Refining a nanobody against a RelE/StbE family toxin

The target is a RelE/StbE family mRNA interferase, the toxin of a type II toxin-antitoxin system from Bdellovibrionales. The binder is a nanobody of 125 residues.

Target sequence: MTQIRNTKKCKKRFKKDIERGLFSREDLIVLKLWAKEMEEFGPKYIEDSYEWRDHALERQWQGYRASCFSTSGRIIYKIIDEKTVEICEVERITPDHDYKK

Starting nanobody: QVQLQESGGGLVQPGGSLRLSCAASGFPIEFNTMGWFRQAPGKEREFVAASSQLFGKTNYADSVKGRFTISTDNAKNTVYLQMNSLNSGDTAVYYCAAELLYDRDYSDPENYDYWGQGTQVTVSS

Computed backbone of the complex, before any changes:
């Protein structure tokens, strides 16, 4: 059982990016489908899906993974194991692949 | 562009009923969490009800359970709040809100990205 939680920083940035028009309507729908699949099927299902091109990150992002919601868009998250539940904590949603700074 | 527009507020006697509507444009409501919040003078905005159709979830604040019902009409892209057995504690401006980024915590107003202008509900004898 996996529950999605967004960090305060992620929520704040997402709101700003929405206001700047950086997400298409399709991007937002795909983000919802990702969230639904993550909560219903868990992180292993996401990792095994070709559609998400999910991969582990390295260096300063060690322990995080990225899923792709568009050509340039990334969802950056980590899985926290809290005994009876896994938490998918979303750290960043970037529409332009500019998350390594 | 996303817009939310509430209607249906007004003056009602205690024990009466009102139905609020929230017409959405710029996004389909069936894919998002839609929420109702309210704010009385001098108080913080408080959660009333939320519907997450994609996740099959409907939630209510304890103070309105059994009296209020959130519902949707996807063909009209509209969310409703049916309010029955109203009392003076229900007097407030009611806001419709949309959460475009899914979060497990449906009652936190900071998780909602778009807000309507609000509609006044006044319950007085």
């Amino acid at each position: 059982m996996t529950q999605i939680r967004n960090t305060k920083k992620c929520k704040k940035r997402f709101k700003k990016d929405i206001e700047r028009g950086l997400f298409s309507r399709e991007d937002l729908i795909v983000l919802k489908l990702w969230a639904k699949e993550m909560e219903e099927f868990g992180p292993k299902y996401i990792e095994d899906s070709y559609e998400w091109r999910d991969h582990a990150l390295e260096r300063q992002w060690q322990g995080y993974r990225a899923s792709c919601f568009s050509t340039s868009g990334r969802i950056i998250y980590k899985i926290i194991d809290e005994k009876t539940v896994e938490i998918c904590e979303v750290e960043r949603i970037t529409p332009d692949h500019d998350y390594k700074k | 562009q996303v817009q939310l527009q509430e209607s249906g507020g007004g003056l009602v006697q205690p024990g009466g009923s009102l139905r609020l509507s929230c017409a959405a444009s710029g996004f389909p409501i069936e894919f998002n969490t839609m929420g109702w919040f309210r704010q009385a003078p001098g108080k913080e905005r408080e959660f009333v009800a939320a519907s997450s159709q994609l996740f099959g979830k409907t939630n209510y604040a304890d103070s309105v359970k059994g009296r209020f019902t959130i519902s949707t009409d996807n063909a009209k892209n509209t969310v409703y709040l049916q309010m029955n057995s109203l009392n003076s504690g229900d007097t407030a401006v009611y806001y419709c809100a949309a959460e475009l980024l899914y979060d497990r915590d449906y009652s936190d107003p900071e998780n909602y990205d778009y807000w309507g202008q609000g509609t006044q509900v006044t319950v007085s004898s």

Residues are numbered sequentially along each chain, without an antibody numbering scheme. All structures and outcomes here come from computation, and none has been measured in an experiment.

The starting nanobody meets the target with all three of its binding loops. In CDR1, P28 rests against target R25 and N32 hydrogen-bonds to target K32. In CDR2, L54 and F55 lie on the target helix bearing K32, A35 and K36. In CDR3, L101 touches target N6, F14 and I93, while Y102 sits against target I4, A35 and E39. The loop continues along the target's N-terminal strand, where binder D103 and R104 form hydrogen bonds. Each round mutates the best design so far, called the parent.

Round 1. L54F + F55N changes neighbors in CDR2, where the leucine touches target K32 and K36 and the phenylalanine touches target A35 and K36. The variant is a far better predicted binder and becomes the parent. F54 lies against target K32, and N55 hydrogen-bonds to target E39. Elsewhere, binder F31 meets target R25 and binder E99 forms a salt bridge with target K11. New contacts in all three loops suggest that the nanobody settles differently, and neither mutation can be credited alone.

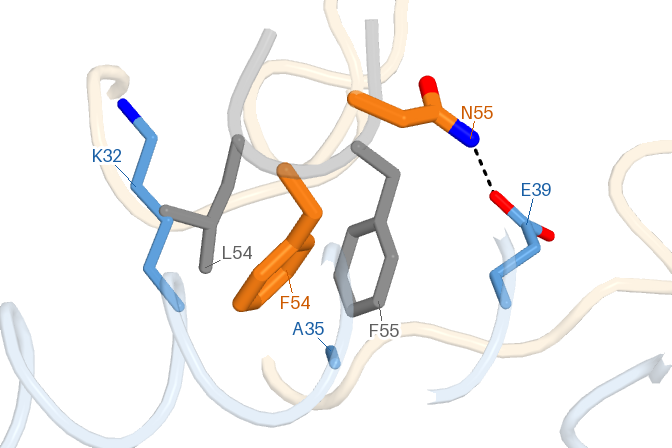
L54F + F55N near target K32, A35 and E39, with the old binder laid onto the new pose, old side chains in gray, new ones in orange and target residues in blue. Here and below, any dashes link polar atoms that lie close in one sampled model; the discussion ignores those that don't recur across predictions.

Round 2. E30P replaces a CDR1 glutamate that has a salt bridge to target R25 and a backbone hydrogen bond to target K32. The mutation is predicted to be harmless but brings no gain, so the parent stays. Proline only grazes target K32. Binder P28 picks up contacts with target R25 and L28 as binder F31 loses its packing, an exchange that may roughly balance.

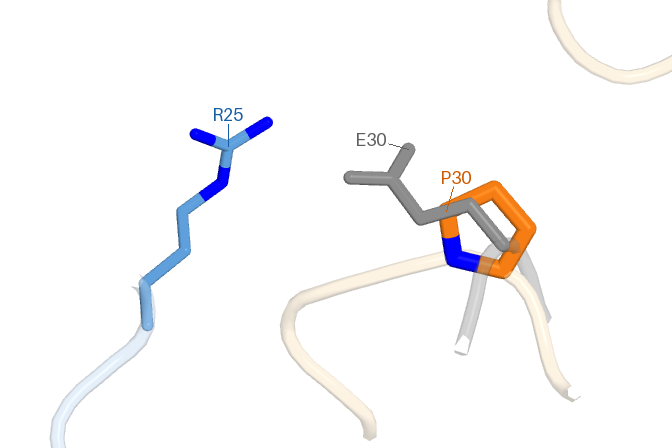
E30P beside target R25.

Round 3. Y102Q alters the CDR3 tyrosine that lies against target I4 and E39 and hydrogen-bonds to the latter. It is predicted to destabilize the complex greatly and is discarded. Glutamine keeps the backbone hydrogen bond to target N6 but none of those side-chain contacts. Binder D103 and R104 also lose hydrogen bonds to the target's backbone, suggesting that the tyrosine helps hold this stretch of CDR3 against the strand.

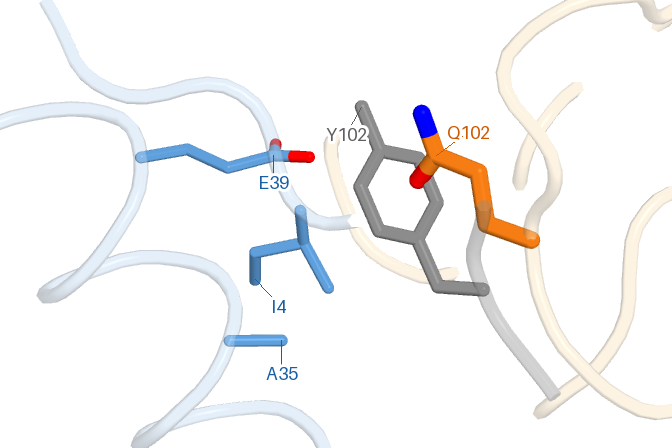
Y102Q with target I4, A35 and E39.

Round 4. R104S shortens a CDR3 residue that touches target Q3 and pairs backbone to backbone with target I4. The mutation is predicted to be helpful and is carried forward. Serine keeps both contacts, packs against target I4, and adds hydrogen bonds to that residue's backbone and to target E39. Binder K57 also forms a salt bridge with target E39, while binder N55 moves to target K36 and binder E99 loses its salt bridge. A small hydroxyl side chain probably suits this site because it can bond close to the paired backbones.

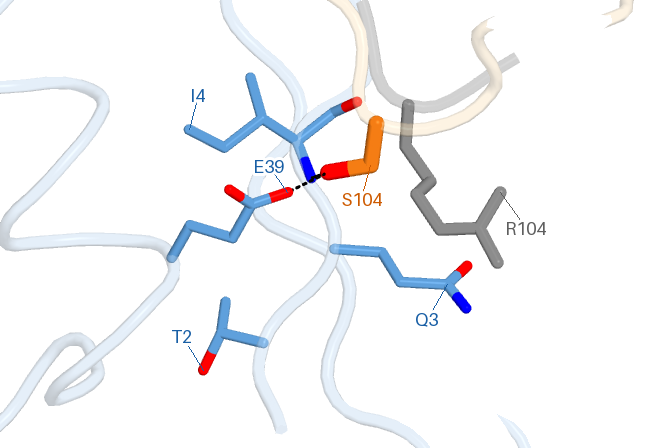
R104S among target T2, Q3, I4 and E39.

Round 5. D103S removes the charge from a CDR3 residue that, in this parent, only brushes target I4, R5 and N6. Predicted binding is essentially unchanged, and the parent is retained. Serine makes equally light contact, although binder L101 loses its packing against target K11. The aspartate appears to contribute little in this pose.

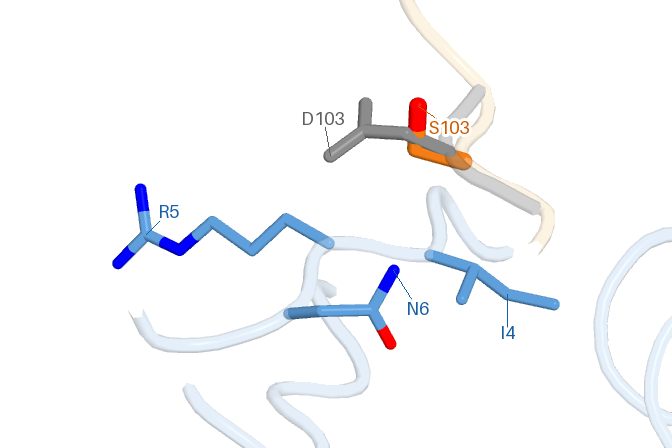
D103S alongside target I4, R5 and N6.

Round 6. F54Q + K57R + S104I spans CDR2 and CDR3. In the parent, F54 rests on target K32, K57 pairs with target E39, and S104 hydrogen-bonds to target I4 and E39. The result is a poorer predicted binder and is set aside. Q54 and R57 preserve their predecessors' contacts. I104 keeps the backbone pairing but has no hydroxyl for serine's additional hydrogen bonds. That loss is a plausible cause, though the mutations are not separated here.

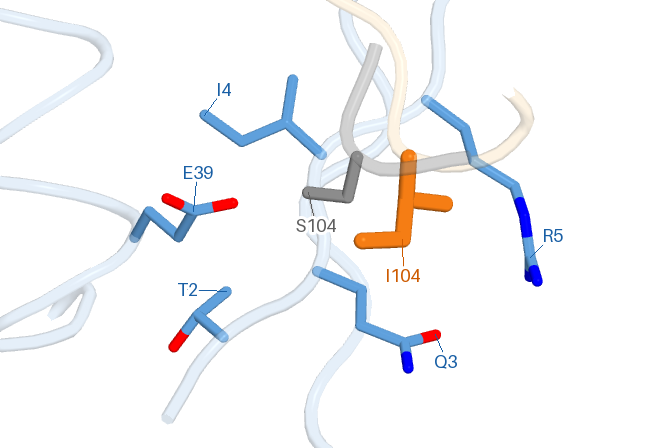
S104I with target T2, Q3, I4, R5 and E39.

Round 7. E110D shortens an acidic CDR3 residue whose backbone hydrogen-bonds to target K11. The change is predicted to be neutral and is not adopted. Aspartate makes the same bond, as is reasonable for an interaction that uses the main chain and depends little on side-chain length.

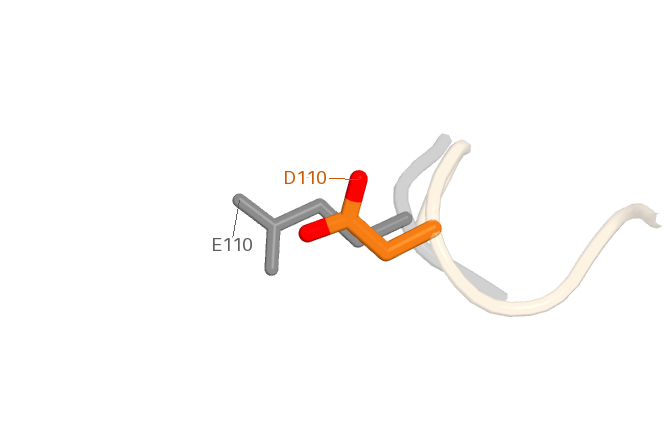
E110D, with no target residue close enough to be drawn.

Round 8. F31D + F54W + L101M places a mutation in each loop. Binder F31 touches target R25 and I29, F54 touches target K32, and L101 sits among target N6, K11, F14 and I93. The combination is predicted to be harmful, so the parent stands. D31 forms salt bridges with target R25 and K32, W54 spreads over target L31, K32 and A35, and M101 reaches target C10 and V90. However, the bridge from binder K57 to target E39 disappears, as does the backbone bond from binder L100 to target K32. These losses, or the cost of stripping water from an aspartate, may outweigh the new contacts.

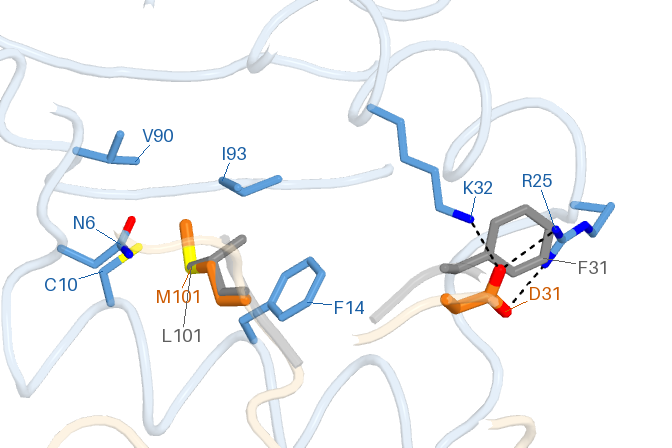
F31D + L101M with target N6, C10, F14, R25, K32, V90 and I93.

Round 9. F31L + N55F + E99D also changes each loop. Binder F31 lies against target R25 and I29, N55 touches target K36, and E99 has no steady partner. Together the mutations are predicted to stabilize the complex, and the variant becomes the parent. Binder L31 keeps the contact with target I29, the restored F55 covers target K32, A35 and K36, and D99 forms a salt bridge with target K11. Binder D103 also gains hydrogen bonds to target N6. Lysine offers a hydrocarbon stem as well as a charged tip, so both the ring and the acid may help, although their shares are unknown.

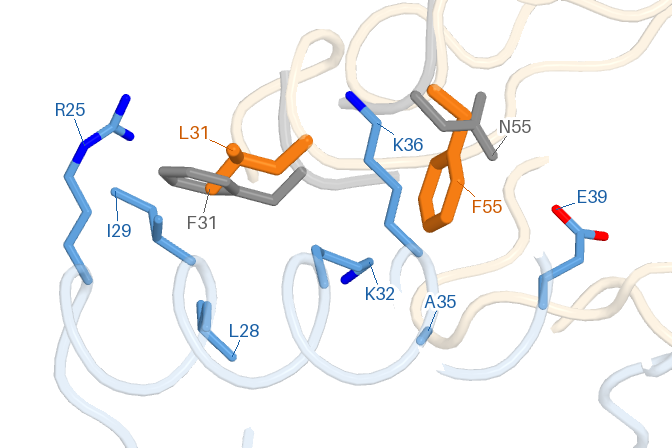
F31L + N55F against target R25, L28, I29, K32, A35, K36 and E39.

Round 10. E30V puts a nonpolar residue in place of the CDR1 glutamate paired with target R25. The variant is neither a better nor a poorer predicted binder, and E30 stays. Valine loses the salt bridge and scarcely reaches the arginine. Together with round 2, this suggests that the bridge is dispensable, as ion pairs open to water often are.

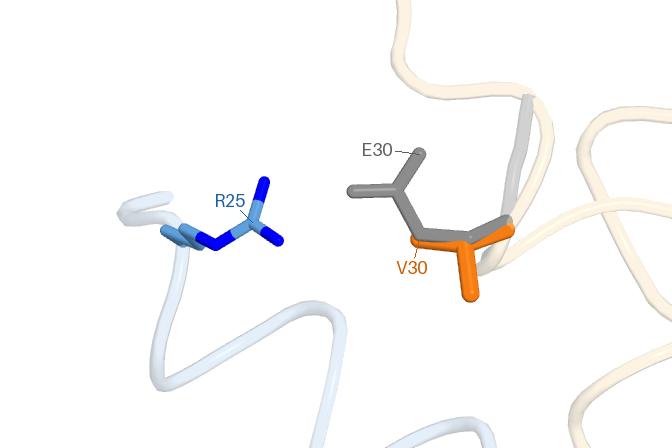
E30V next to target R25.

Round 11. F54Q + Y102F changes two aromatic residues. F54 lies across target I29, K32 and L33, while Y102 touches target I4, A35 and E39 and hydrogen-bonds to target N6 and E39. The pair is predicted to destabilize the complex and is dropped. Q54 touches only target K32. F102 packs widely, including against target W34 and I93, but makes neither hydrogen bond. The missing tyrosine hydroxyl, the reduced CDR2 packing, or both could be responsible.

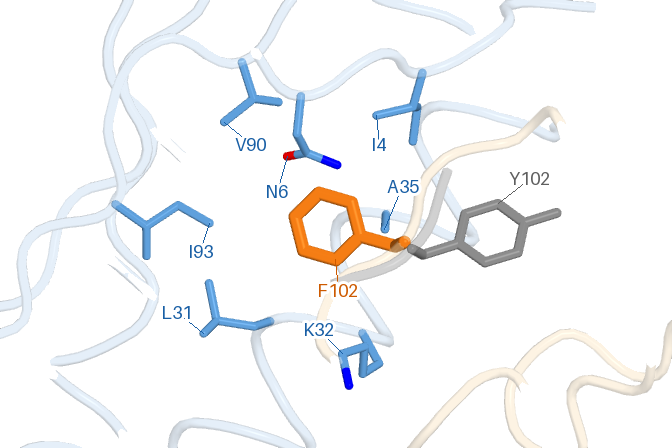
Y102F among target I4, N6, L31, K32, A35, V90 and I93.

Round 12. L31I + N32S alters adjacent CDR1 residues. Binder L31 touches target I29 and bonds through its backbone to target K32, which binder N32 only skims. The mutations are predicted to be harmless, without improving on the parent. Isoleucine keeps the leucine's contacts and adds target L28, while serine has no lasting contact. Either branched hydrophobic residue seems adequate at binder position 31.

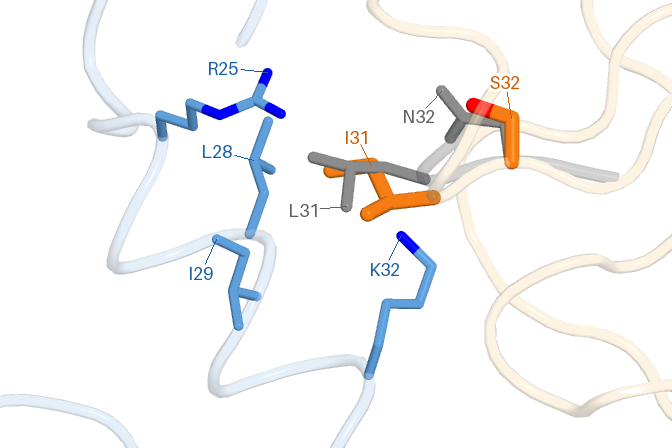
L31I + N32S near target R25, L28, I29 and K32.

Round 13. F54L + Y102L + D113E replaces the CDR2 ring on target I29, K32 and L33, the CDR3 ring bonded to target E39, and a CDR3 aspartate paired with target K11. This variant is a poorer predicted binder and is not kept. E113 preserves the salt bridge, and L54 shifts to target K36. L102 touches target K32 and A35 but gives up target I4, N6 and E39. Given round 3, losing the tyrosine is a likely contributor, though this round does not isolate it.

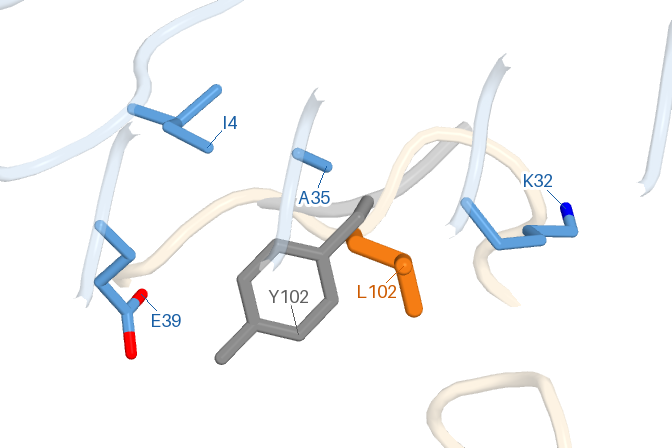
Y102L with target I4, K32, A35 and E39.

Round 14. L101F + D103S changes the residues flanking binder Y102. L101 touches target N6, K11, F14 and I93, and D103 now hydrogen-bonds to target N6 and pairs with target K11. Predicted stability is about the same, so the parent remains. F101 keeps target F14 and I93 and extends to target L31, K32, A35 and I75. S103 retains a hydrogen bond to target N6 but loses the salt bridge. This largely nonpolar patch apparently has room for a ring, whose packing may offset the lost polar contacts.

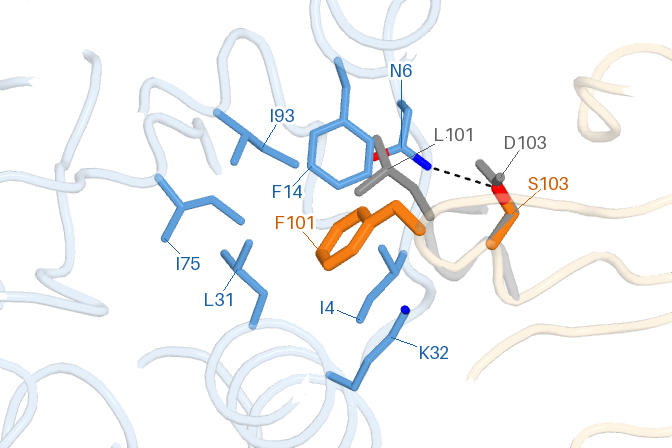
L101F + D103S with target I4, N6, F14, L31, K32, I75 and I93.

Round 15. F54L restores the starting residue where the CDR2 phenylalanine covers target I29, K32 and L33. The reversal is predicted to be neutral, and the parent keeps F54. Leucine contacts only target K32, and binder K57 loses its salt bridge, but CDR1 gains contacts that may compensate. A ring at position 54 therefore seems optional in this parent, which also points toward Y102L as the likelier problem in round 13.

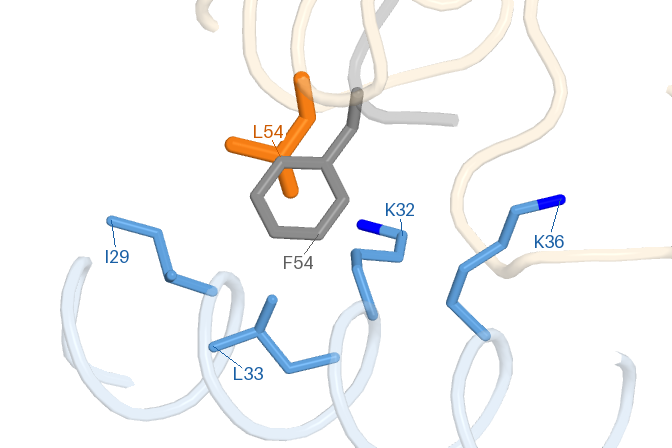
F54L beside target I29, K32, L33 and K36.

Round 16. F54Y + L101V + S104H alters the CDR2 ring on target I29, K32 and L33, the leucine reaching target F14 and I93, and the serine bonded to target I4 and E39. The set is predicted to be harmful and is rejected. Y54 stays on the target helix, while the shorter V101 loses target K11 and I93. H104 hydrogen-bonds to target Q3 and E39 but lacks serine's extra bond to the backbone of target I4. A looser CDR3 fit is a reasonable inference, with no single mutation clearly at fault.

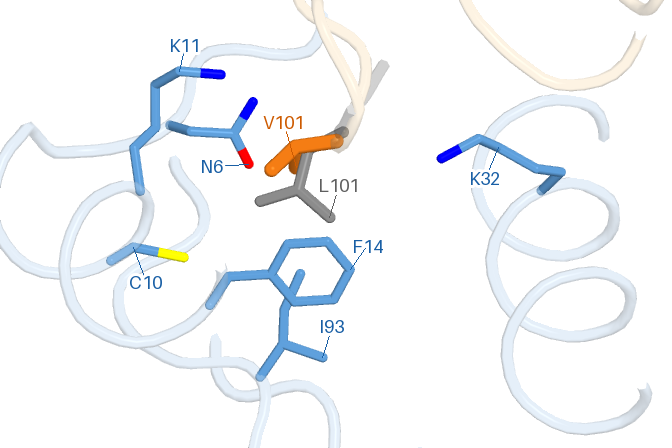
L101V among target N6, C10, K11, F14, K32 and I93.

Round 17. Y102R replaces the CDR3 tyrosine that rests on target I4, A35 and E39 and hydrogen-bonds to that glutamate. The mutation is predicted to be harmless, but it offers no advantage and the parent stays. Arginine loses target I4, keeps the backbone bond to target N6, packs against target A35 and E39, and forms a salt bridge with the latter. It probably substitutes for tyrosine because it still engages target E39, which glutamine, phenylalanine and leucine do not.

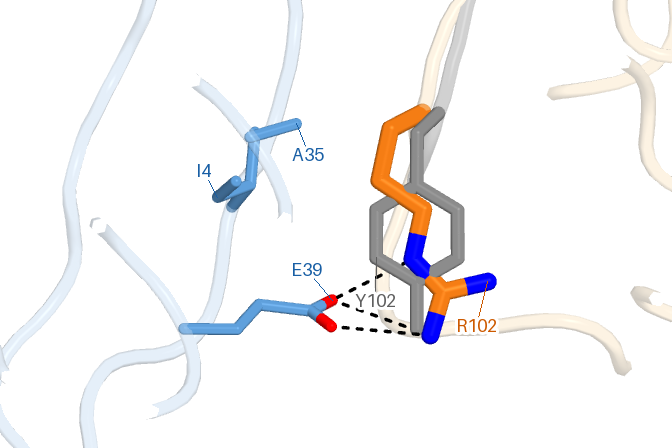
Y102R near target I4, A35 and E39.

Round 18. L100D introduces a charge at a CDR3 position whose backbone hydrogen-bonds to target K32. The predicted stability of the complex hardly changes, and the mutation is not retained. D100 lies against target F14. Binder D99 and D103 lose their salt bridges to target K11, while binder N111 gains a hydrogen bond to it. The contacts do not readily explain why this exchange costs so little.

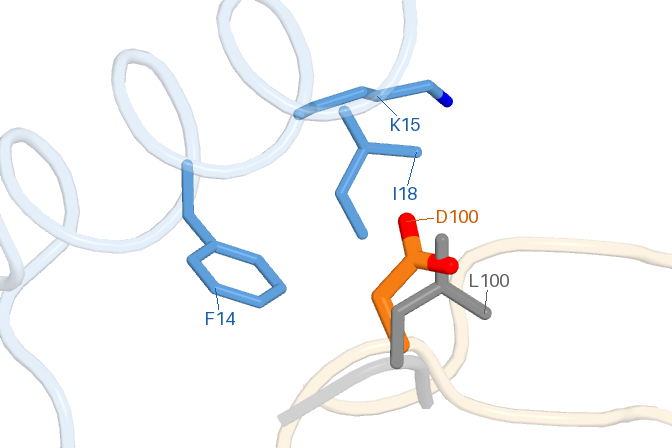
L100D with target F14, K15 and I18.

The best design overall is the one from round 9, a far better predicted binder than the starting nanobody, with a confidently modelled interface. It carries F31L + L54F + E99D + R104S, position 55 having returned to phenylalanine.

Final nanobody: QVQLQESGGGLVQPGGSLRLSCAASGFPIELNTMGWFRQAPGKEREFVAASSQFFGKTNYADSVKGRFTISTDNAKNTVYLQMNSLNSGDTAVYYCAADLLYDSDYSDPENYDYWGQGTQVTVSS

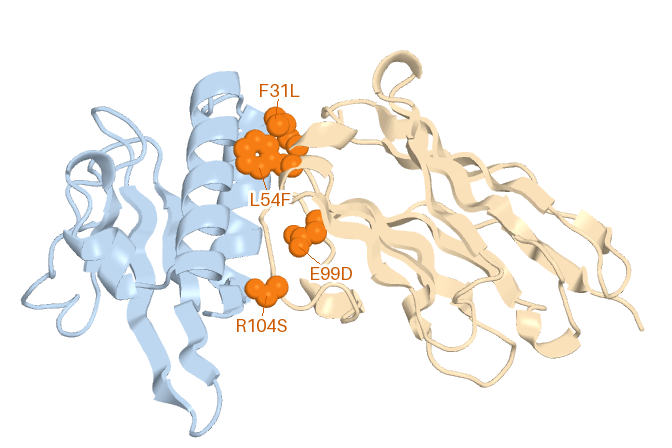
The whole final complex, with the target in pale blue, the binder in pale orange and the side chains that differ from the start as orange spheres.

Against this target, the predictions favor a CDR3 that follows the target strand at I4 and N6 while engaging target E39. Binder position 102 calls for a long side chain that both packs and bonds to that glutamate, either tyrosine or arginine. Position 104 favors serine, the only mutation predicted to help on its own. At position 101, leucine reaches target F14 and I93, and phenylalanine appears acceptable.

Along the target helix from I29 to K36, the predictions favor hydrophobic residues at binder positions 31, 54 and 55, with leucine or isoleucine at 31 and phenylalanine or leucine at 54. The preference for phenylalanine at 55 is less certain, since both its removal and its return accompany gains. Acidic binder residues at 99, 103 and 113 complement target K11, though not every salt bridge is needed, and binder positions 30, 32, 100 and 110 tolerate the substitutions tried. The clearest thing to avoid is a residue at 102 that lets go of target E39. Bulkier replacements for S104, valine at 101, glutamine at 54 and aspartate at 31 also deserve caution, although most of that evidence comes from combined mutations.